A binder for the DUF4440 domain-containing protein from Rothia faces a chemically mixed surface, where hydrophobic side chains on strands and loops lie among polar groups and exposed backbone. It must cover the former without stranding the latter, which need new hydrogen-bond partners once water is displaced.

Target sequence: MSHVLSRRTVCLSAGLTAVATFVGCASSSLSSDEALYKNDQLLPSAPGEPYTGSDEQPIRTQERMFMAMMDADAESLRSTLTEDATLTHITGQIQTRDEWVQSVADKTMSYSNIEVISARVERSDNGAQLVARTRTTANINGSDGTWNLQLVSQIHPDGTHFTKTVASLWS

Starting binder, a helical protein of 83 residues: QEFSEYFEEVKEEVKEIIKKDGDYDLKELVLFLIKEGFDLNEILQILIQVIFPLNKDGWKEFNKKYKEIKEIYKELKEELKKQ

Folding the sequences together gives this model.
Amino acid sequence: MSHVLSRRTVCLSAGLTAVATFVGCASSSLSSDEALYKNDQLLPSAPGEPYTGSDEQPIRTQERMFMAMMDADAESLRSTLTEDATLTHITGQIQTRDEWVQSVADKTMSYSNIEVISARVERSDNGAQLVARTRTTANINGSDGTWNLQLVSQIHPDGTHFTKTVASLWS
Amino acid sequence: QEFSEYFEEVKEEVKEIIKKDGDYDLKELVLFLIKEGFDLNEILQILIQVIFPLNKDGWKEFNKKYKEIKEIYKELKEELKKQ
Repeated sequence: MSHVLSRRTVCLSAGLTAVATFVGCASSSLSSDEALYKNDQLLPSAPGEPYTGSDEQPIRTQERMFMAMMDADAESLRSTLTEDATLTHITGQIQTRDEWVQSVADKTMSYSNIEVISARVERSDNGAQLVARTRTTANINGSDGTWNLQLVSQIHPDGTHFTKTVASLWS
Repeated sequence: QEFSEYFEEVKEEVKEIIKKDGDYDLKELVLFLIKEGFDLNEILQILIQVIFPLNKDGWKEFNKKYKEIKEIYKELKEELKKQ
């Protein structure tokens, strides 16, 4: 029973001399107008060189990915992902590229609308990552829903593929 | 990184609270997470991953609880402002 202080509060106080074993310190300001997203939610860096091209290319790649999801277009979706790409759902389930593509193709995951609220490329020690906040309407395993989904995607050095995508909620 | 480890640690704490009580009180869980310093999005993420197993039936329950958790969060934040 050490401190009464919240572990998150201690981290946000700019890393004082708190010797408690705290994790998840926030290191940068929120992008755009989103107070709930923080840089500490970025993915770990991938091995290799980061993407250094324009922000527009991965944003266009994401637009293609979202259109493929809404159209249930397996080949278009696959074309935006590296062979070893993964998707982590808000439930914590991890799908490989081929599992994700199959779920879209057989409509286990059927997307009727993906409204992009914001999309930006974040560049840090973790490489170049695309952070998108959406309002997504989908049928998942027969259950309809509309969710505020944040997707953080690691951008492959070519700027036209994602190597890892992690979904979370935003509000 | 450390953020994902933090989330896993907190998820285990939530699992222990549920196991100890044999059931769960959603308001108590949300209050606990507010006091840990989490915002609504983080609370939803944690509770989804602990309460709703990764299966087909879980998504129906998730939709119902998603709305309930948001309402509970609003109520608790208002109550805490009055203190």

Every structure and change in binding described here is computed, not observed in an experiment.

Initially, binder helices 3 and 4 cover target I90, T91, W147 and L169, while binder E13 and E36 form salt bridges with target R7. Each variant is made from, and compared with, the baseline, meaning the best design so far. Substitutions are always in the binder.

## Variant 1

Q45->N with F52->Y is disfavored by the calculation. In helix 3, binder Q45 rests against target S168 and hydrogen-bonds to the L169 backbone, whereas binder F52 has no stable partner. The variant cannot be placed reliably, so its contacts offer no explanation. The starting design remains the baseline.

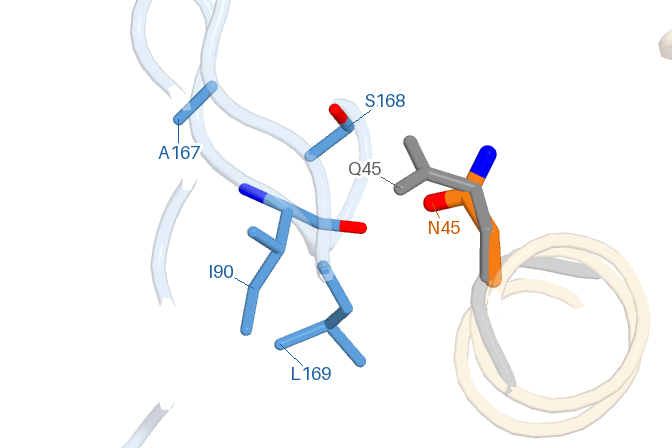
Q45->N overlaid on the earlier pose, with the old side chain gray, the new orange, and target I90, A167, S168 and L169 blue. These views use one predicted model apiece and draw its polar contacts as dashes; the text follows the consensus of the predictions, so the two can differ.

## Variant 2

The predicted effect of K35->H with L40->F is negative, and neither is kept. The original residues, in helices 2 and 3, make no lasting target contact. With the variant's placement uncertain, the cause is unclear.

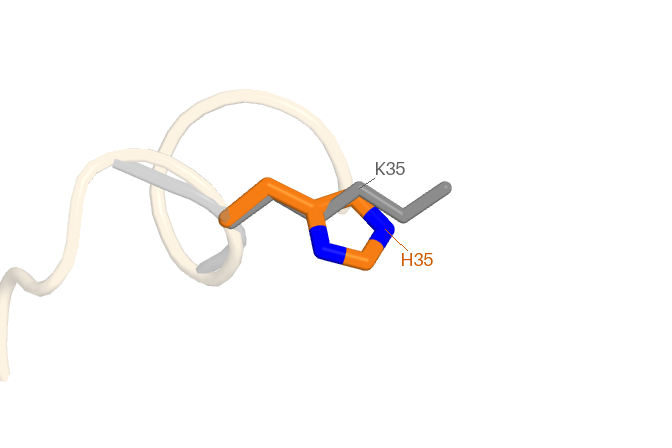
K35->H, with no target residue close enough to draw.

## Variant 3

Q1->Y with K56->P is predicted to bind much more tightly and becomes the baseline. The binder shifts, and its N-terminal loop, where Q1 only grazed the target, gains a foothold. Y1 lies against target Y37, N39, V152 and V166 and hydrogen-bonds to Q150 and, through its backbone, K164. Binder E2 now pairs backbones with target K38 and forms a salt bridge with K164.

Binder P56, in a loop, gives up the lysine's contact with target N141. Tyrosine, whose ring can cover valines while its hydroxyl meets polar groups, is thus the likelier cause, though it is not tested alone.

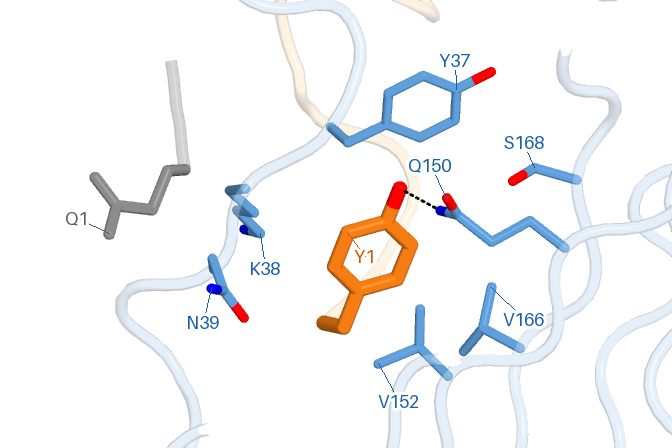
Q1->Y among target Y37, N39, Q150, V152 and V166.

## Variant 4

I17->V with I48->L comes out behind in the prediction and is discarded. Binder position 17 stays off the interface. In helix 3, I48 sits against target I90 and T91, but leucine only brushes T91, suggesting that branching matters even at equal size. The binder also moves, pulling Y1 from target Y37 and N39.

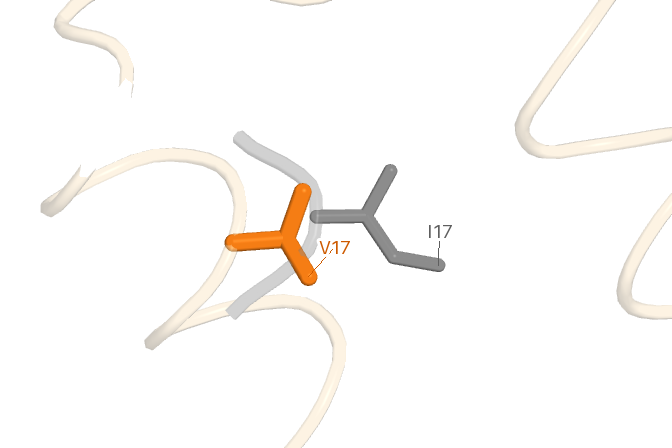
I17->V, with no target residue within drawing range.

## Variant 5

Together, E2->V and E16->L are predicted to be harmful, so the baseline stands. Binder position 16 has no steady partner either way. V2 reaches target V152 and V166, but the glutamate's salt bridges to K38 and K164 vanish, and binder Y1 loses much of its packing. The new hydrophobic contact apparently does not repay these losses.

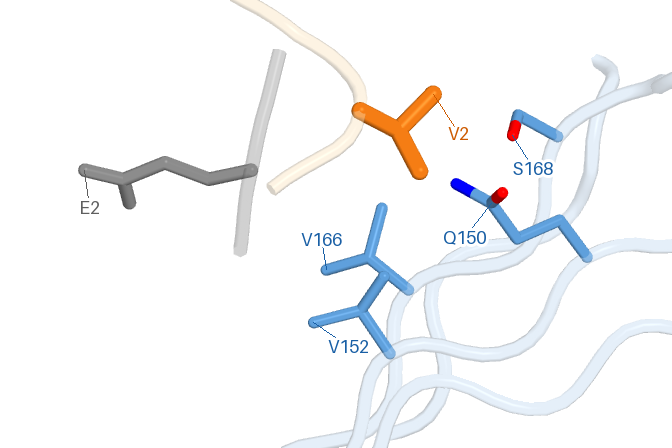
E2->V beside target Q150, V152, V166 and S168.

## Variant 6

V10->S with L31->V is strongly disfavored by the calculation and is dropped. In helix 1, V10 touches target L30, which the small, polar serine does not. Binder position 31 lacks target contact, though shrinking it might loosen the fold. The binder shifts, and Y1 again leaves target Y37 and N39.

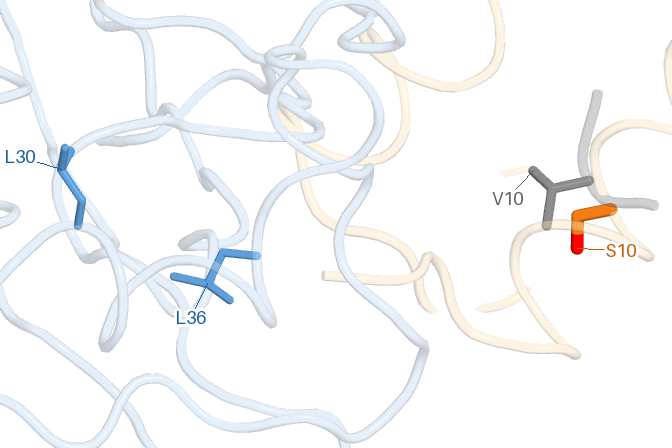
V10->S near target L30 and L36.

## Variant 7

For L44->E with F52->Y, the predicted effect is positive, and both helix 3 substitutions are carried forward. Binder Y52 retains the ring's contact with target T91 and extends to Q93, a plausible neighbor for a hydroxyl. Binder position 44 only skims target L169 before and after, so a charge there probably sacrifices little packing. Either substitution could supply the gain, which comes despite binder F62 leaving target I90.

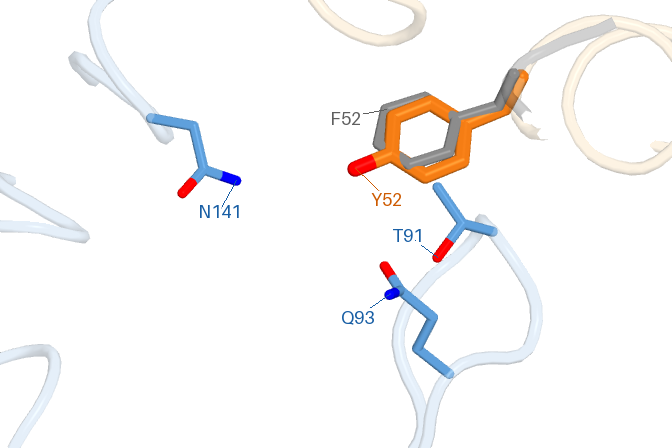
F52->Y beside target T91, Q93 and N141.

## Variant 8

With Y1->M and N41->S, the design is predicted to bind far more weakly and is set aside. Binder S41, in helix 3, trades the asparagine's hydrogen bonds to the target L169 and W170 backbone for bonding to S171. Methionine preserves none of the tyrosine's contacts, and binder E2 and F3 lose partners as the pose shifts. This suggests that the aromatic ring anchors the whole loop.

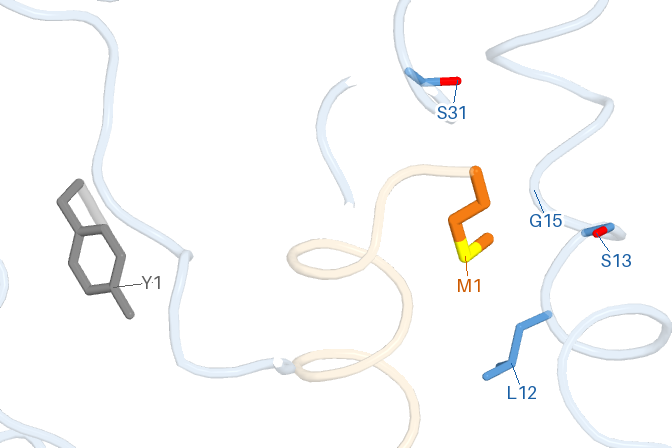
Y1->M in the new pose, near target L12, S13, G15 and S31.

## Variant 9

E36->W with Q49->V falls far behind in the prediction, leaving the baseline unchanged. Binder E36, in helix 2, touches target L30, and binder Q49, in helix 3, hydrogen-bonds to the target I90 backbone. Valine's side chain cannot make that bond, and tryptophan may be too bulky, but no dependable pose emerges to check either idea.

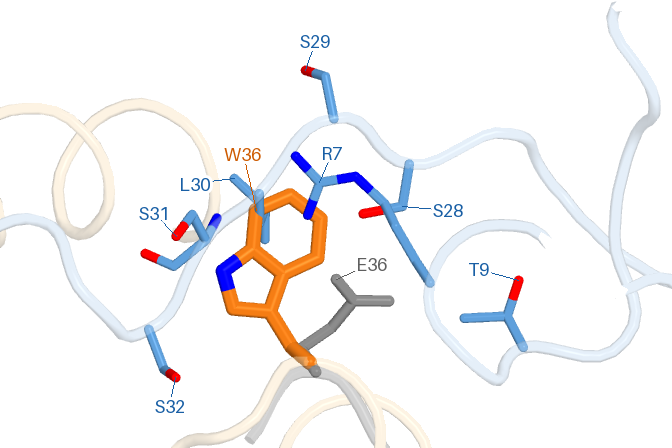
E36->W overlaid on the earlier pose, near target R7, S29, L30 and S31.

## Variant 10

Y1->M with E2->S is predicted to be very harmful and is not retained. Neither new residue holds the target: the tyrosine's packing disappears, along with the glutamate's links to target K38 and K164. Binder F3 and S4 also lose contacts as the pose changes. Gains around target L169 and S171 seem insufficient to offset the released loop.

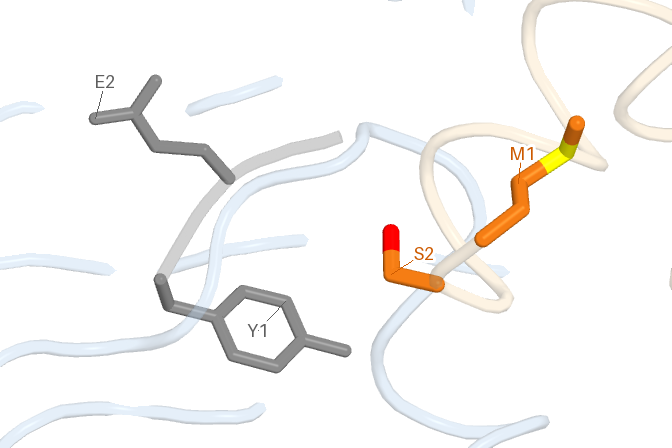
Y1->M and E2->S, with no target residue near enough to show.

## Variant 11

E13->D with I46->T has a large negative predicted effect, and the baseline stays. Binder E13 has no steady partner at this stage, while I46, in helix 3, lies against target L36. Polar threonine may suit that leucine poorly, but the variant's position is too uncertain to tell.

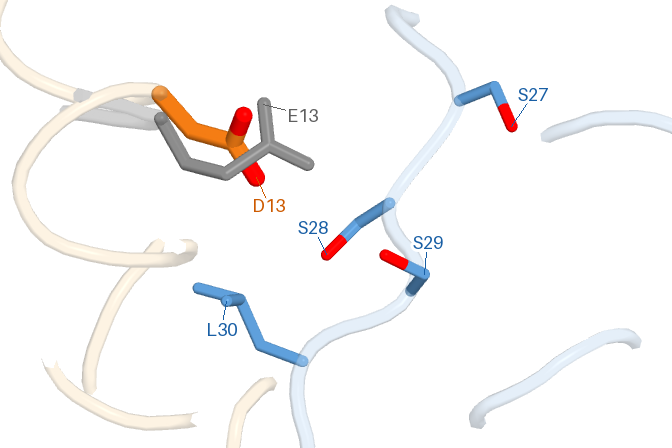
E13->D overlaid on the earlier pose, beside target S27, S28, S29 and L30.

## Variant 12

Combining E2->I and Q45->W gives a design predicted to bind much more weakly, so both are dropped. Isoleucine cannot reproduce the salt bridge to target K164. Binder Q45 hydrogen-bonds to the backbone of target I90 and L169, a space that tryptophan would plausibly crowd. Both explanations are inferred from the baseline, since the variant finds no reliable placement.

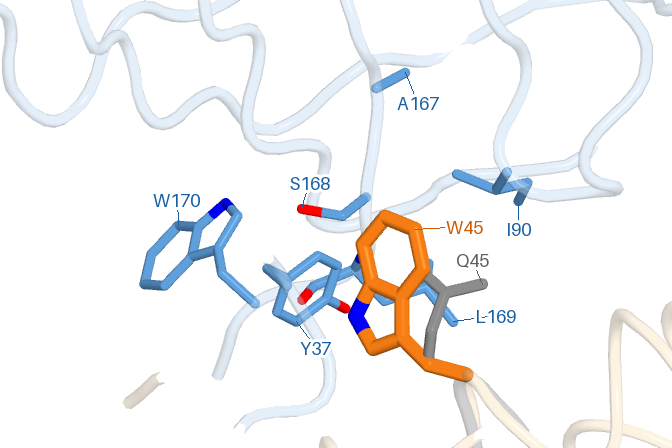
Q45->W overlaid on the earlier pose, among target Y37, I90, S168 and L169.

## Variant 13

Q45->N with F62->L is favored by the calculation and becomes the baseline. The shorter amide keeps its hydrogen bond to the target L169 backbone and exchanges I90 for Y37. In helix 4, L62 meets target W147, whereas the phenylalanine had no stable contact. Binder E44 gains a hydrogen bond to target S171, although binder Y1 loses its bond to target Q150. The credit cannot be divided between the substitutions.

The baseline now contains both substitutions disfavored together in variant 1, so their predicted value depends on the surrounding design.

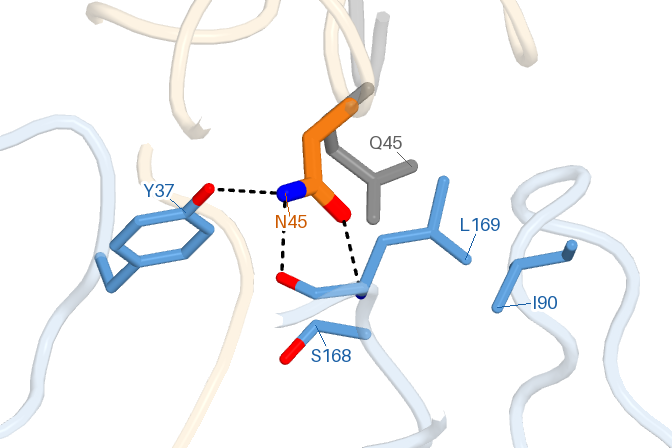
Q45->N among target Y37, I90, S168 and L169.

## Variant 14

F7->A with E44->Q comes out far behind in the prediction and is discarded. In helix 1, alanine loses the phenylalanine's contact with target L36, while binder Q44 loses the glutamate's hydrogen bond to target S171. Either loss might prompt the accompanying shift, which draws binder Y1 off target V152 and V166.

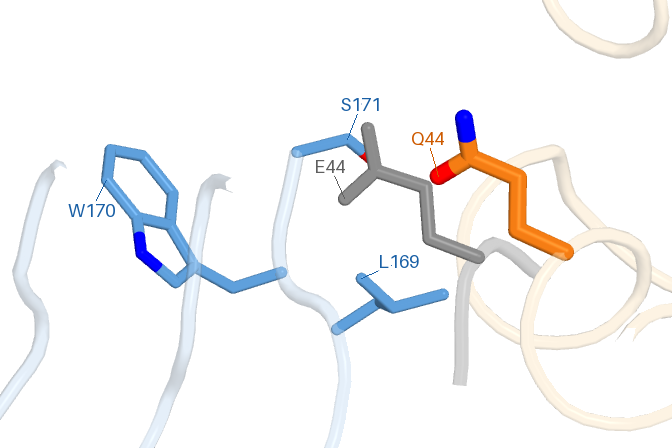
E44->Q beside target L169, W170 and S171.

## Variant 15

F38->Y with E42->S is heavily disfavored by the calculation, and neither is kept. Binder F38, in a loop, nestles against target L30, S32 and L36, and binder E42, in helix 3, also touches that L36. Neither replacement maintains contact, and the binder moves. An added hydroxyl may be costly among leucines, and serine may be too short to reach.

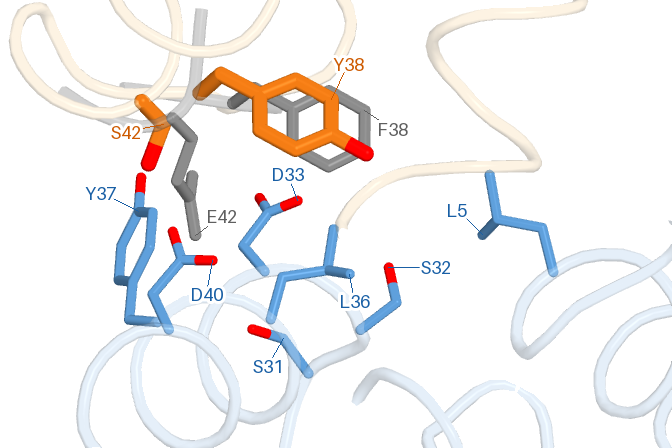
F38->Y and E42->S near target L5, S32, L36 and Y37.

## Variant 16

I46->V with L62->I is predicted to be harmless but no improvement, so the baseline is retained. Binder V46 only grazes target L36, which the isoleucine covered, while binder I62 still meets target W147. Binder N63 moves its hydrogen bond from the backbone of target T146 to D144. Both positions appear to tolerate these modest aliphatic changes.

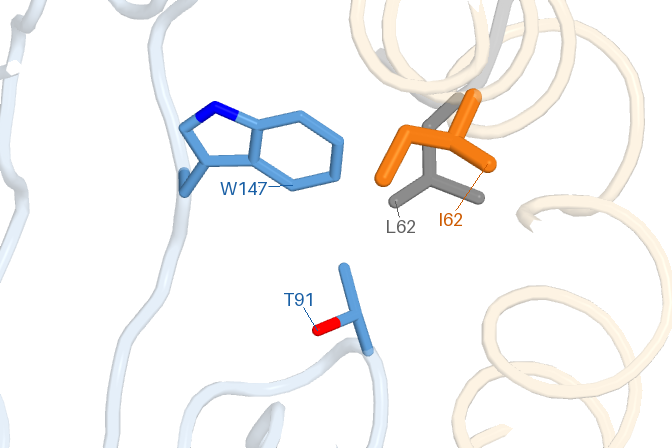
L62->I near target T91 and W147.

## The resulting design

The best design is variant 13, predicted to bind far more tightly than the start, with a confidently modelled interface. It carries Q1->Y, L44->E, Q45->N, F52->Y, K56->P and F62->L.

Final sequence: YEFSEYFEEVKEEVKEIIKKDGDYDLKELVLFLIKEGFDLNEIENILIQVIYPLNPDGWKELNKKYKEIKEIYKELKEELKKQ

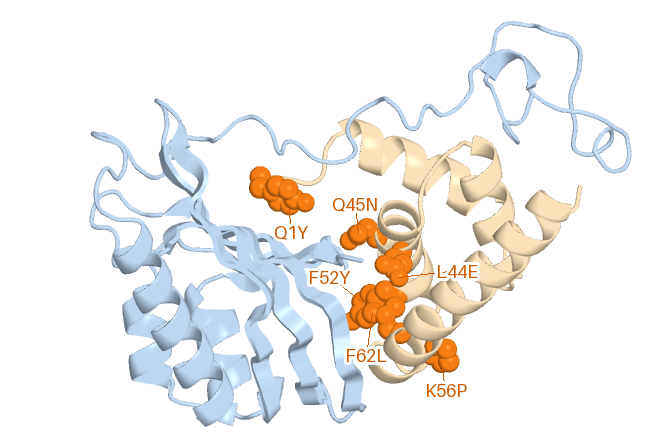
The final complex, with the target pale blue, the binder pale orange, and side chains that differ from the start as orange spheres.

Because substitutions come in pairs, preferences at single positions remain inferences. The predictions favor an anchored N-terminal loop, with tyrosine at binder position 1 over target Y37, V152 and V166, and glutamate at position 2 beside target K38 and K164. They also favor hydrophobic cover for target L30 and L36, supplied by binder F7, V10, F38 and I46.

Along helix 3, the preferred binder offers glutamate at 44 to target S171, amides at 45 and 49 to the target backbone, isoleucine at 48 to target I90, and tyrosine at 52 to target T91 and Q93. An aliphatic residue at binder position 62 joins the unvaried W59 and Y66 around target W147.

The predictions argue against removing the N-terminal ring or acidic side chain, replacing the helix 3 amides with hydrophobic groups, and putting very small or more polar residues in place of the hydrophobic ones facing target L30 and L36.